Replacements in a nanobody against a winged helix-turn-helix regulator

The target was a winged helix-turn-helix transcriptional regulator from Campylobacterales.

Target sequence: MSEKLIRSCCEKGSVLDEVLASLPSYEQVNELAMILQALSDPTRLKIVLALQRYEMCVGEIANMLKASPSNTSHQLKILRMAKIVTYKKEAQMYFYRLASQKVKTLISDLIRMNNGK

Starting nanobody, numbered sequentially along the chain: QVQLVESGGGSVQAGGSLRLSCAASGSISRFNFMGWYRQAPGKQRELVAAISSLGFTMYADFVKGRFTISRDNAKNTVYLQMNSLKPEDTAVYYCKALSFGDDEDDDDYDYWGQGTQVTVSS

In silico complex, binder last:
Amino acid sequence: MSEKLIRSCCEKGSVLDEVLASLPSYEQVNELAMILQALSDPTRLKIVLALQRYEMCVGEIANMLKASPSNTSHQLKILRMAKIVTYKKEAQMYFYRLASQKVKTLISDLIRMNNGK
Amino acid sequence: QVQLVESGGGSVQAGGSLRLSCAASGSISRFNFMGWYRQAPGKQRELVAAISSLGFTMYADFVKGRFTISRDNAKNTVYLQMNSLKPEDTAVYYCKALSFGDDEDDDDYDYWGQGTQVTVSS
């Protein structure tokens, strides 16, 4: 009786082993963490939320942020290196957008989660 | 598909003004970029002015202050008001519109007009 009551949830060959086997690789977890780090900044998140609706050039984003073009380009570089945004160039204009539909879905889910609090 | 139709070109004396128009037709309701390029005989085509879908403008250094680009998104039309024209502005002027693909793997679509001649006499 008392031995059964002392049993811990961390026994070998238990649900814990199944959970560990189901986790993504160390590299996959680190890649996810890098994406979340890029999004954790309020300025970068504001950029991403705006790009949810519109493709925007650097000048428009800088105007929205009330920031310099160089500071804005720096923020966009961080997002681009994390594969959250991409751009297309025409003439001297760089038009930024979210990198994929998967990114758009992620951002939409974050918005819904915040609104449901 | 999409067609760009330019108008407003012609001949004018130096110091004069012209207003170019470029109307887009077709199934695309919005362009990320609309703009004007020009090409003089024997020269490469060069940007004159561009405008984004949200109204951000850019001008080549040689036309800043003399030309004004604008757009009417409801009509998918871009305009170029050209003032203080110089003989060096003589060229064929081409309208361009650009629509980016939805994903990074989708093709972009760019559209060019047939061009309209602008001739500025000294």

All structures and changes in binding were computed, and none was checked by measurement.

Trial 1 made K96→N and D103→Y in the binder's CDR3, and the variant was predicted to engage the target less strongly than the starting design. Two charged side chains became neutral, but neither nanobody could be placed reliably on the target, so no contact explained the drop.

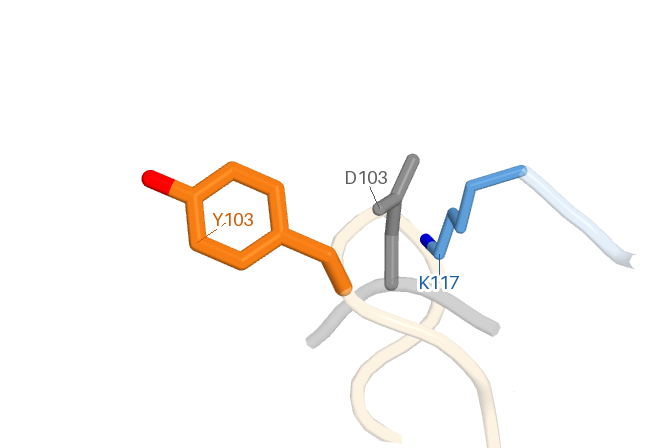
D103→Y near target K117, with the old binder overlaid on the new pose, the old side chain gray, the new one orange and target residues blue. In every panel, a dashed line is a polar contact in that particular model; a bond that most other predictions lack is treated as absent in the text.

Trial 2, L54→V with F56→L in CDR2, seemed to hurt predicted binding. Both replacements shrank a hydrophobic side chain. The binding geometry remained uncertain, and the starting sequence stayed as the working design.

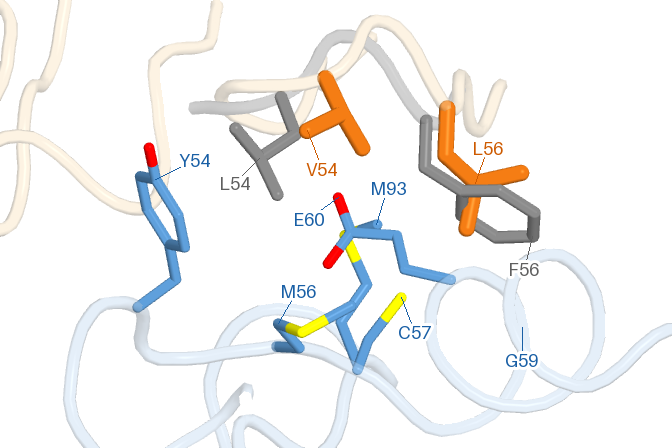
L54→V and F56→L with target Y54, C57, E60 and M93.

Trial 3 tried M58→T in CDR2 and F100→R in CDR3; binding dropped, per the model. Two hydrophobic residues became polar or charged, again with no dependable structure to interpret. Neither was kept.

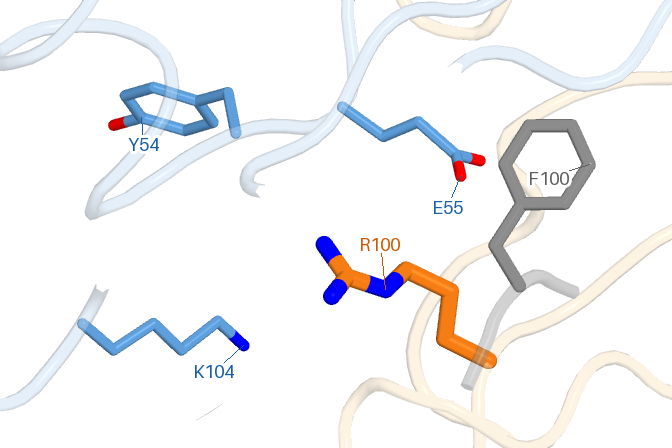
F100→R near target Y54, E55 and K104, with the old binder overlaid on the new pose.

In trial 4, the outcome of G101→E and D108→Y in CDR3 was a predicted loss of binding. The loop gave up a flexible glycine and shifted one negative charge, but its placement was too doubtful to suggest a cause.

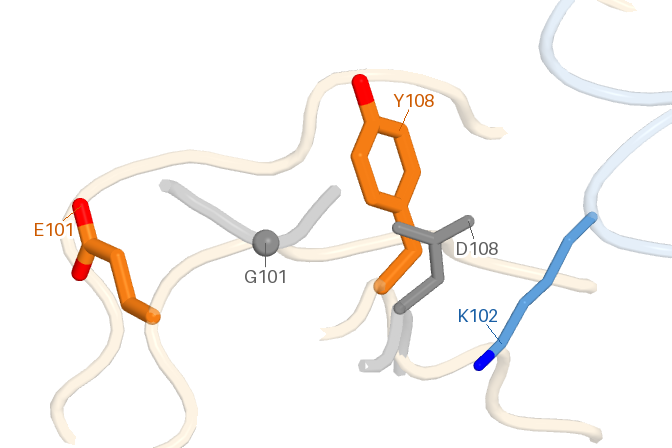
G101→E and D108→Y near target K102, with the old binder overlaid on the new pose.

Trial 5 set L54→R and F56→Y against the working design, and predicted binding was superior. A credible pose now emerged. Binder R54 lay against target Y54 and E60, formed a salt bridge with E60 and hydrogen-bonded to the backbone of target E55. Binder Y56 rested on target C57, G59 and E60. Arginine offered charge and hydrogen-bond donors that leucine lacked, plausibly anchoring CDR2 on this acidic patch, although the two replacements were not tested separately. Both entered the working design.

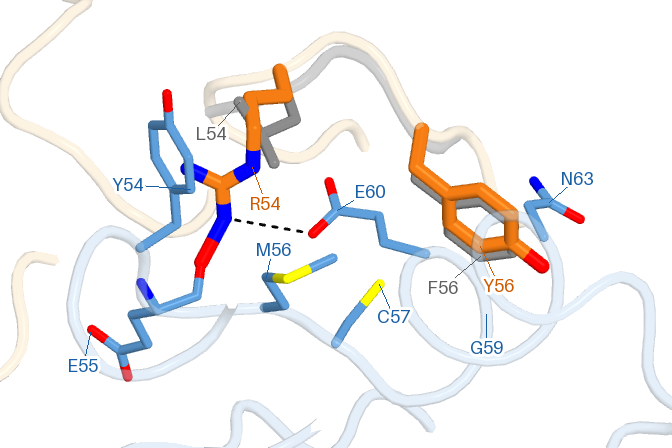
L54→R and F56→Y with target Y54, E55, C57, G59 and E60.

Trial 6 made K96→N and D108→W, and the variant was predicted to engage the target far less strongly than the working design. Binder K96 had formed a salt bridge with target E90, and binder D108 another with target K88, both partners lying on a strand. Neutral side chains could preserve neither charge pair, which may be why the pose became unreliable.

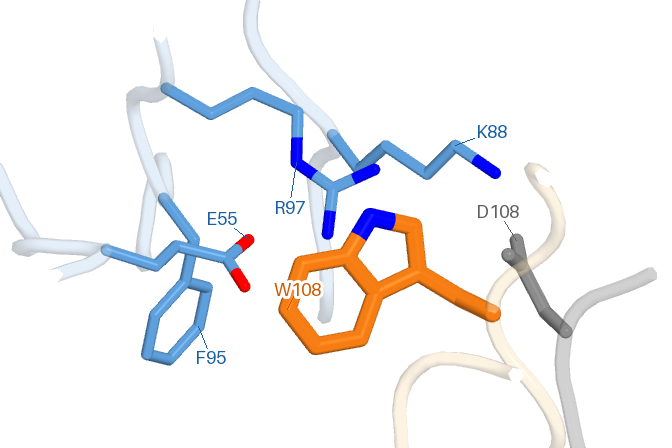
D108→W overlaid on the earlier pose, with target K88, F95 and R97.

Trial 7, R54→D with G101→A, seemed to hurt predicted binding badly, and the model no longer settled on a pose. Aspartate put a negative charge where binder R54 had paired with target E60, making repulsion a likely factor. Alanine may also have disturbed the backbone hydrogen bond from binder G101 to target R97.

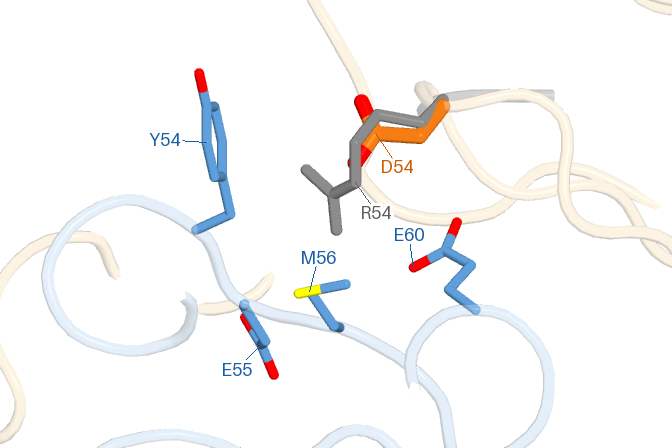
R54→D overlaid on the earlier pose, with target Y54, E55 and E60.

Trial 8 tried S52→D in CDR2 and F100→L in CDR3; modelled binding dropped. Binder S52 had hydrogen-bonded to target E60, and binder F100 had leaned on target K88 and F95. The variant had no trustworthy placement. An acid beside E60, the loss of an aromatic ring, or both could have been responsible.

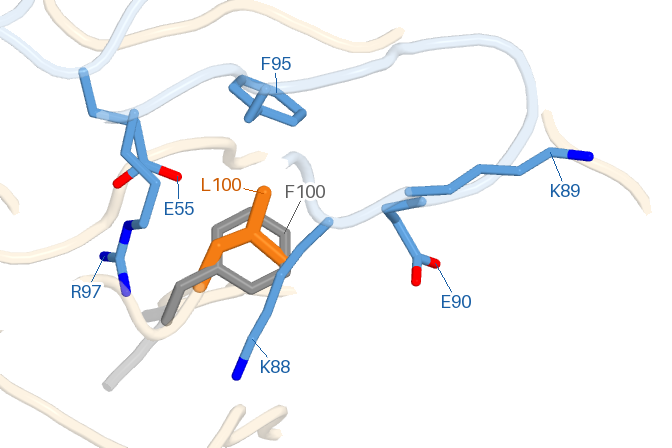
F100→L overlaid on the earlier pose, with target K88, E90 and F95.

In trial 9, the outcome of S52→N and E104→I was no real change in predicted binding. Asparagine retained serine's hydrogen bond to target E60. In CDR3, binder E104 had only grazed target A99, whereas isoleucine sat against both T86 and A99. Binder A50 also came to rest on target M93. The extra contacts brought no net benefit, and the working design was unchanged.

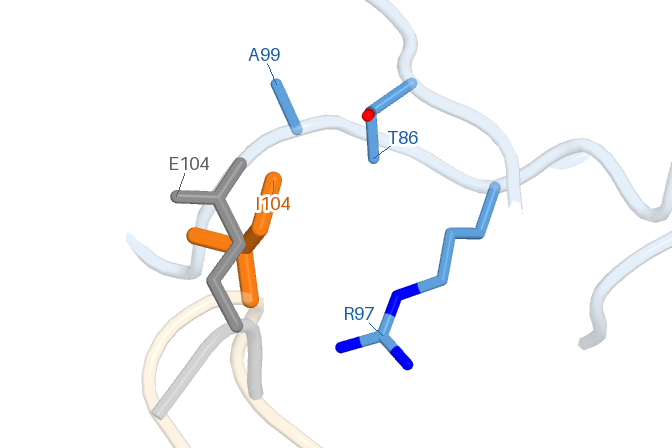
E104→I with target T86, R97 and A99.

Trial 10 set S52→V and M58→Y, both in CDR2, against the working design, and predicted binding was far superior. Valine gave up the hydrogen bond to target E60 and instead fitted against E60 and F95. Tyrosine met target Q92 and M93, as methionine had. A small nonpolar group beside F95 and a broad ring over the Q92–M93 turn may have made a snugger fit, though their separate shares were unknown. Both were carried forward.

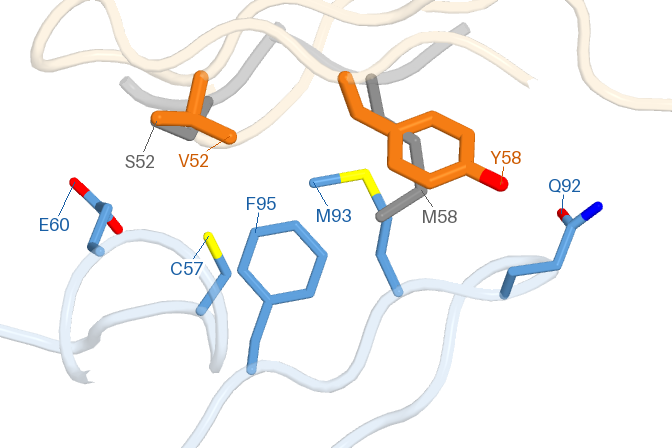
S52→V and M58→Y with target E60, Q92, M93 and F95.

Trial 11 made K96→A and L98→F in CDR3, and the variant was predicted to engage the target much less strongly. Both original residues had touched target E90, the lysine through a salt bridge. Alanine removed that charge and phenylalanine may have crowded the site; no reliable pose remained. As in trial 6, losing binder K96 coincided with a large decline, but alongside a second replacement.

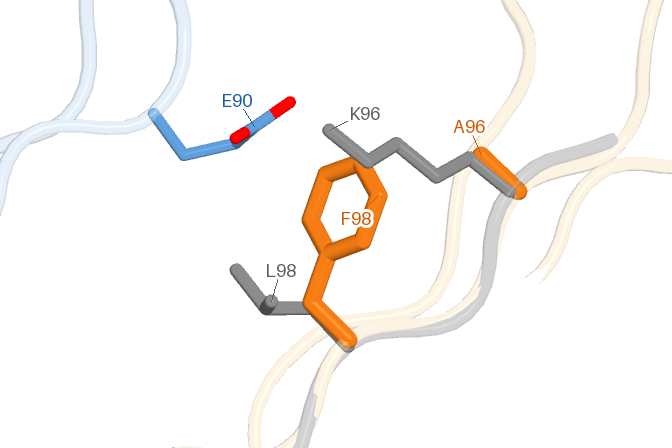
K96→A and L98→F overlaid on the earlier pose, with target E90.

Trial 12, V52→P with Y56→D, seemed very damaging to predicted binding and left the geometry uncertain. Binder V52 had contacted target E60 and F95, while binder Y56 had covered C57, G59 and E60. Proline could have distorted CDR2, and aspartate exchanged a wide ring for a short acid close to a target glutamate.

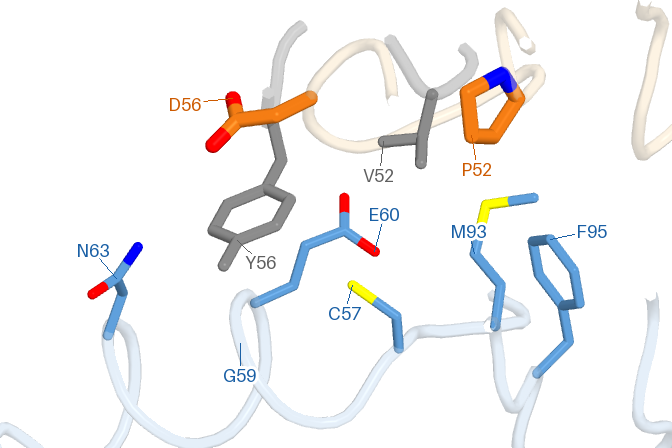
V52→P and Y56→D with target C57, G59, E60 and F95.

Trial 13 tried R54→H and D108→Q; binding dropped steeply, per the model. Histidine still touched target Y54 but lost arginine's salt bridge to E60 and hydrogen bond to the E55 backbone. Glutamine merely brushed target K88 and E90, without aspartate's salt bridge to K88. Binder D110 also ended up near the like-charged target E90. The result suggested that polarity alone could not stand in for the two charge pairs together.

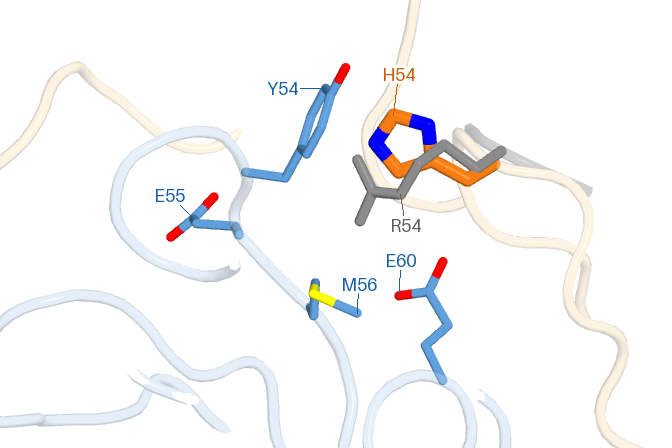
R54→H with target Y54, E55, M56 and E60.

In trial 14, the outcome of N32→R in CDR1 and D102→E in CDR3 was a predicted gain in binding. Binder N32 had scarcely reached target E55 and F95. The longer arginine lay against both and formed salt bridges with E55 and E60. Binder residue 102 stayed marginal, skimming target R97 and K104 before and only R97 afterwards. Binder F100 lost a contact with target E55, and binder G101 its backbone hydrogen bond to R97. The new salt bridges were the likelier source of the gain, and both replacements joined the working design.

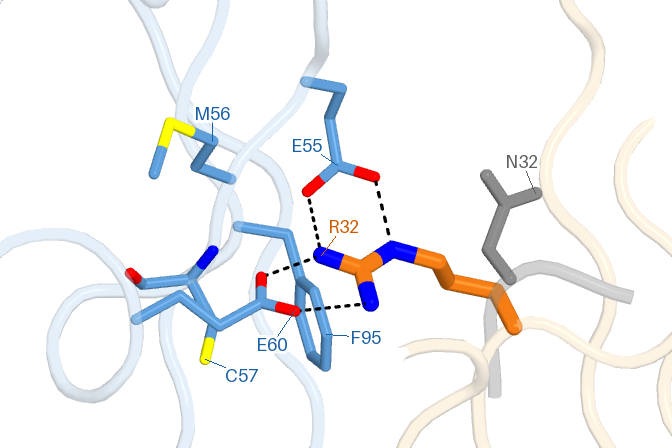
N32→R with target E55, E60 and F95.

Trial 15 set V52→K and Y58→L against the working design, and predicted binding was far inferior, with no convincing pose. Lysine put a long, charged side chain where valine had fitted against target F95, and leucine removed the ring from target Q92 and M93. Either could have spoiled the fit. Nearby target E60 was evidently no guarantee that another positive charge would help.

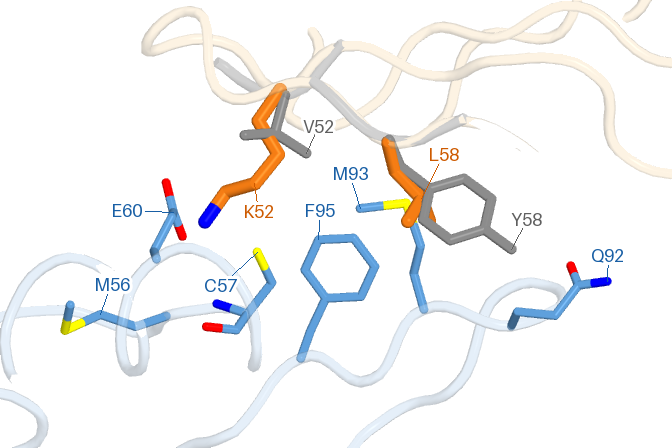
V52→K and Y58→L overlaid on the earlier pose, with target E60, Q92, M93 and F95.

Trial 16 made L98→I and S99→K in CDR3, and the variant was predicted to engage the target about as strongly as the working design. Isoleucine preserved leucine's contact with target E90, while binder position 99 had no lasting contact in either form. Binder G101 and E102 gained backbone hydrogen bonds to target R97, perhaps offset by binder D110 approaching target E90. Neither replacement was adopted.

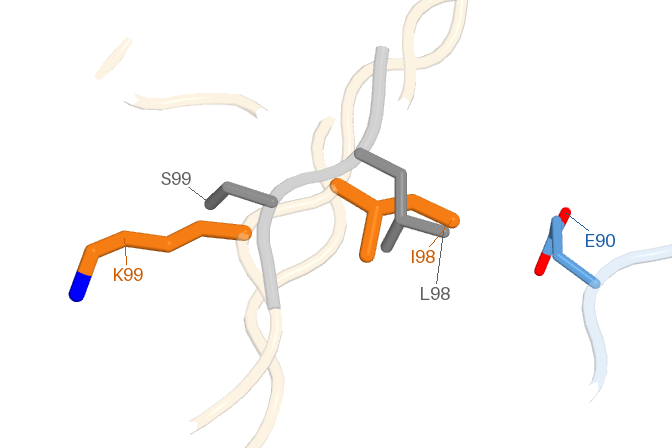
L98→I and S99→K with target E90.

Trial 17, S99→K with D106→E, seemed to hurt predicted binding severely. Neither CDR3 position held a steady target contact before or after, so direct contacts did not explain it. Elsewhere, binder R32 lost target F95, Y37 lost target A91, and R54 lost its hydrogen bond to the target E55 backbone. In exchange, binder Y58 and E102 gained hydrogen bonds to target Q92 and K104, and F100 touched target E55. Because S99→K had been tolerated in trial 16, D106→E or the combination may have shifted the loop.

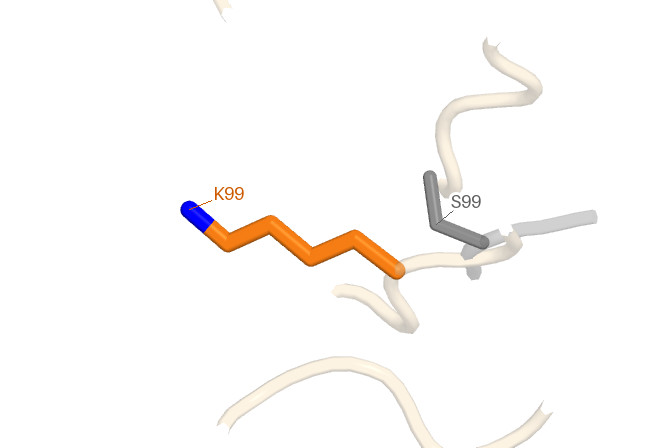
S99→K, with no target residue close enough to be drawn.

Trial 18 tried R32→N and Y56→F; binding dropped, per the model. Asparagine lost both salt bridges, to target E55 and E60, and made only faint contact with E55 and F95. Phenylalanine kept tyrosine's contacts with target C57, G59 and E60 but lost M93. Binder V52 regained contact with target E60, and G101 its hydrogen bond to target R97. The decline supported a role for R32, though the missing tyrosine hydroxyl could also have mattered.

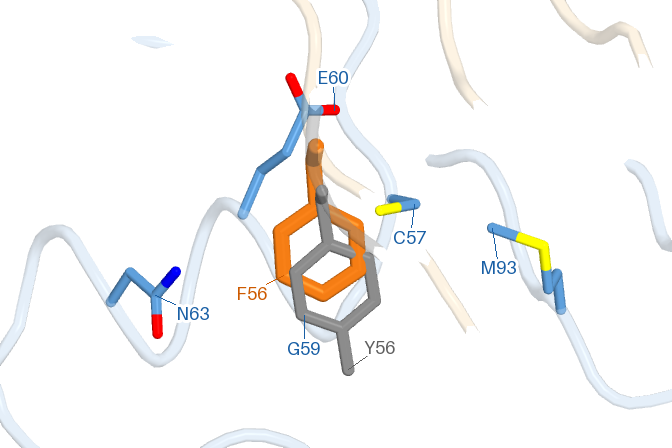
Y56→F with target C57, G59, E60 and M93.

The best design was the one from trial 14, carrying N32→R, S52→V, L54→R, F56→Y, M58→Y and D102→E. It was predicted to bind far better than the start, with moderate confidence in the interface.

Final sequence: QVQLVESGGGSVQAGGSLRLSCAASGSISRFRFMGWYRQAPGKQRELVAAIVSRGYTYYADFVKGRFTISRDNAKNTVYLQMNSLKPEDTAVYYCKALSFGEDEDDDDYDYWGQGTQVTVSS

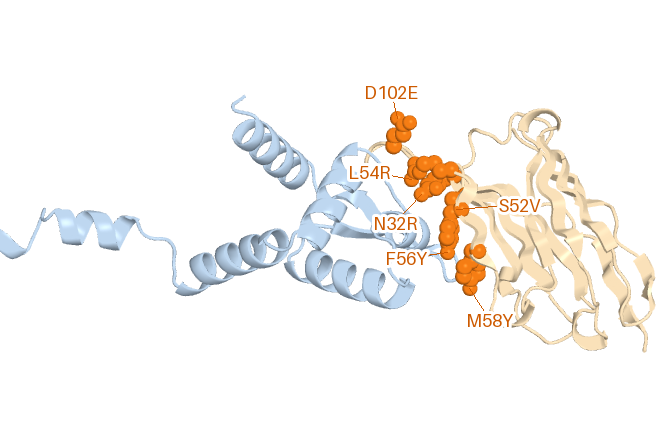
The final complex, with the target pale blue, the binder pale orange and side chains that differ from the start as orange spheres.

The predictions favored matched charges around a nonpolar center. On the binder, long positive side chains suited positions 32 and 54, where arginines served target E55 and E60. Lysine at 96 paired with target E90, and aspartate at 108 with target K88. Between these charges, target M93 and F95 were covered by binder F33, the compact V52 and the rings of Y56, Y58 and F100. Binder framework residues Y37 and L47 met target A91, with Y37 also hydrogen-bonding to E90, and binder position 98 accepted leucine or isoleucine.

Since replacements came in pairs, the cautions were inferences. The predictions disfavored neutralizing the salt bridges, placing acids near target E60, putting charge or proline at binder 52, and removing the rings at binder 56, 58 or 100. They also suggested care with CDR3 residues that did not touch the target.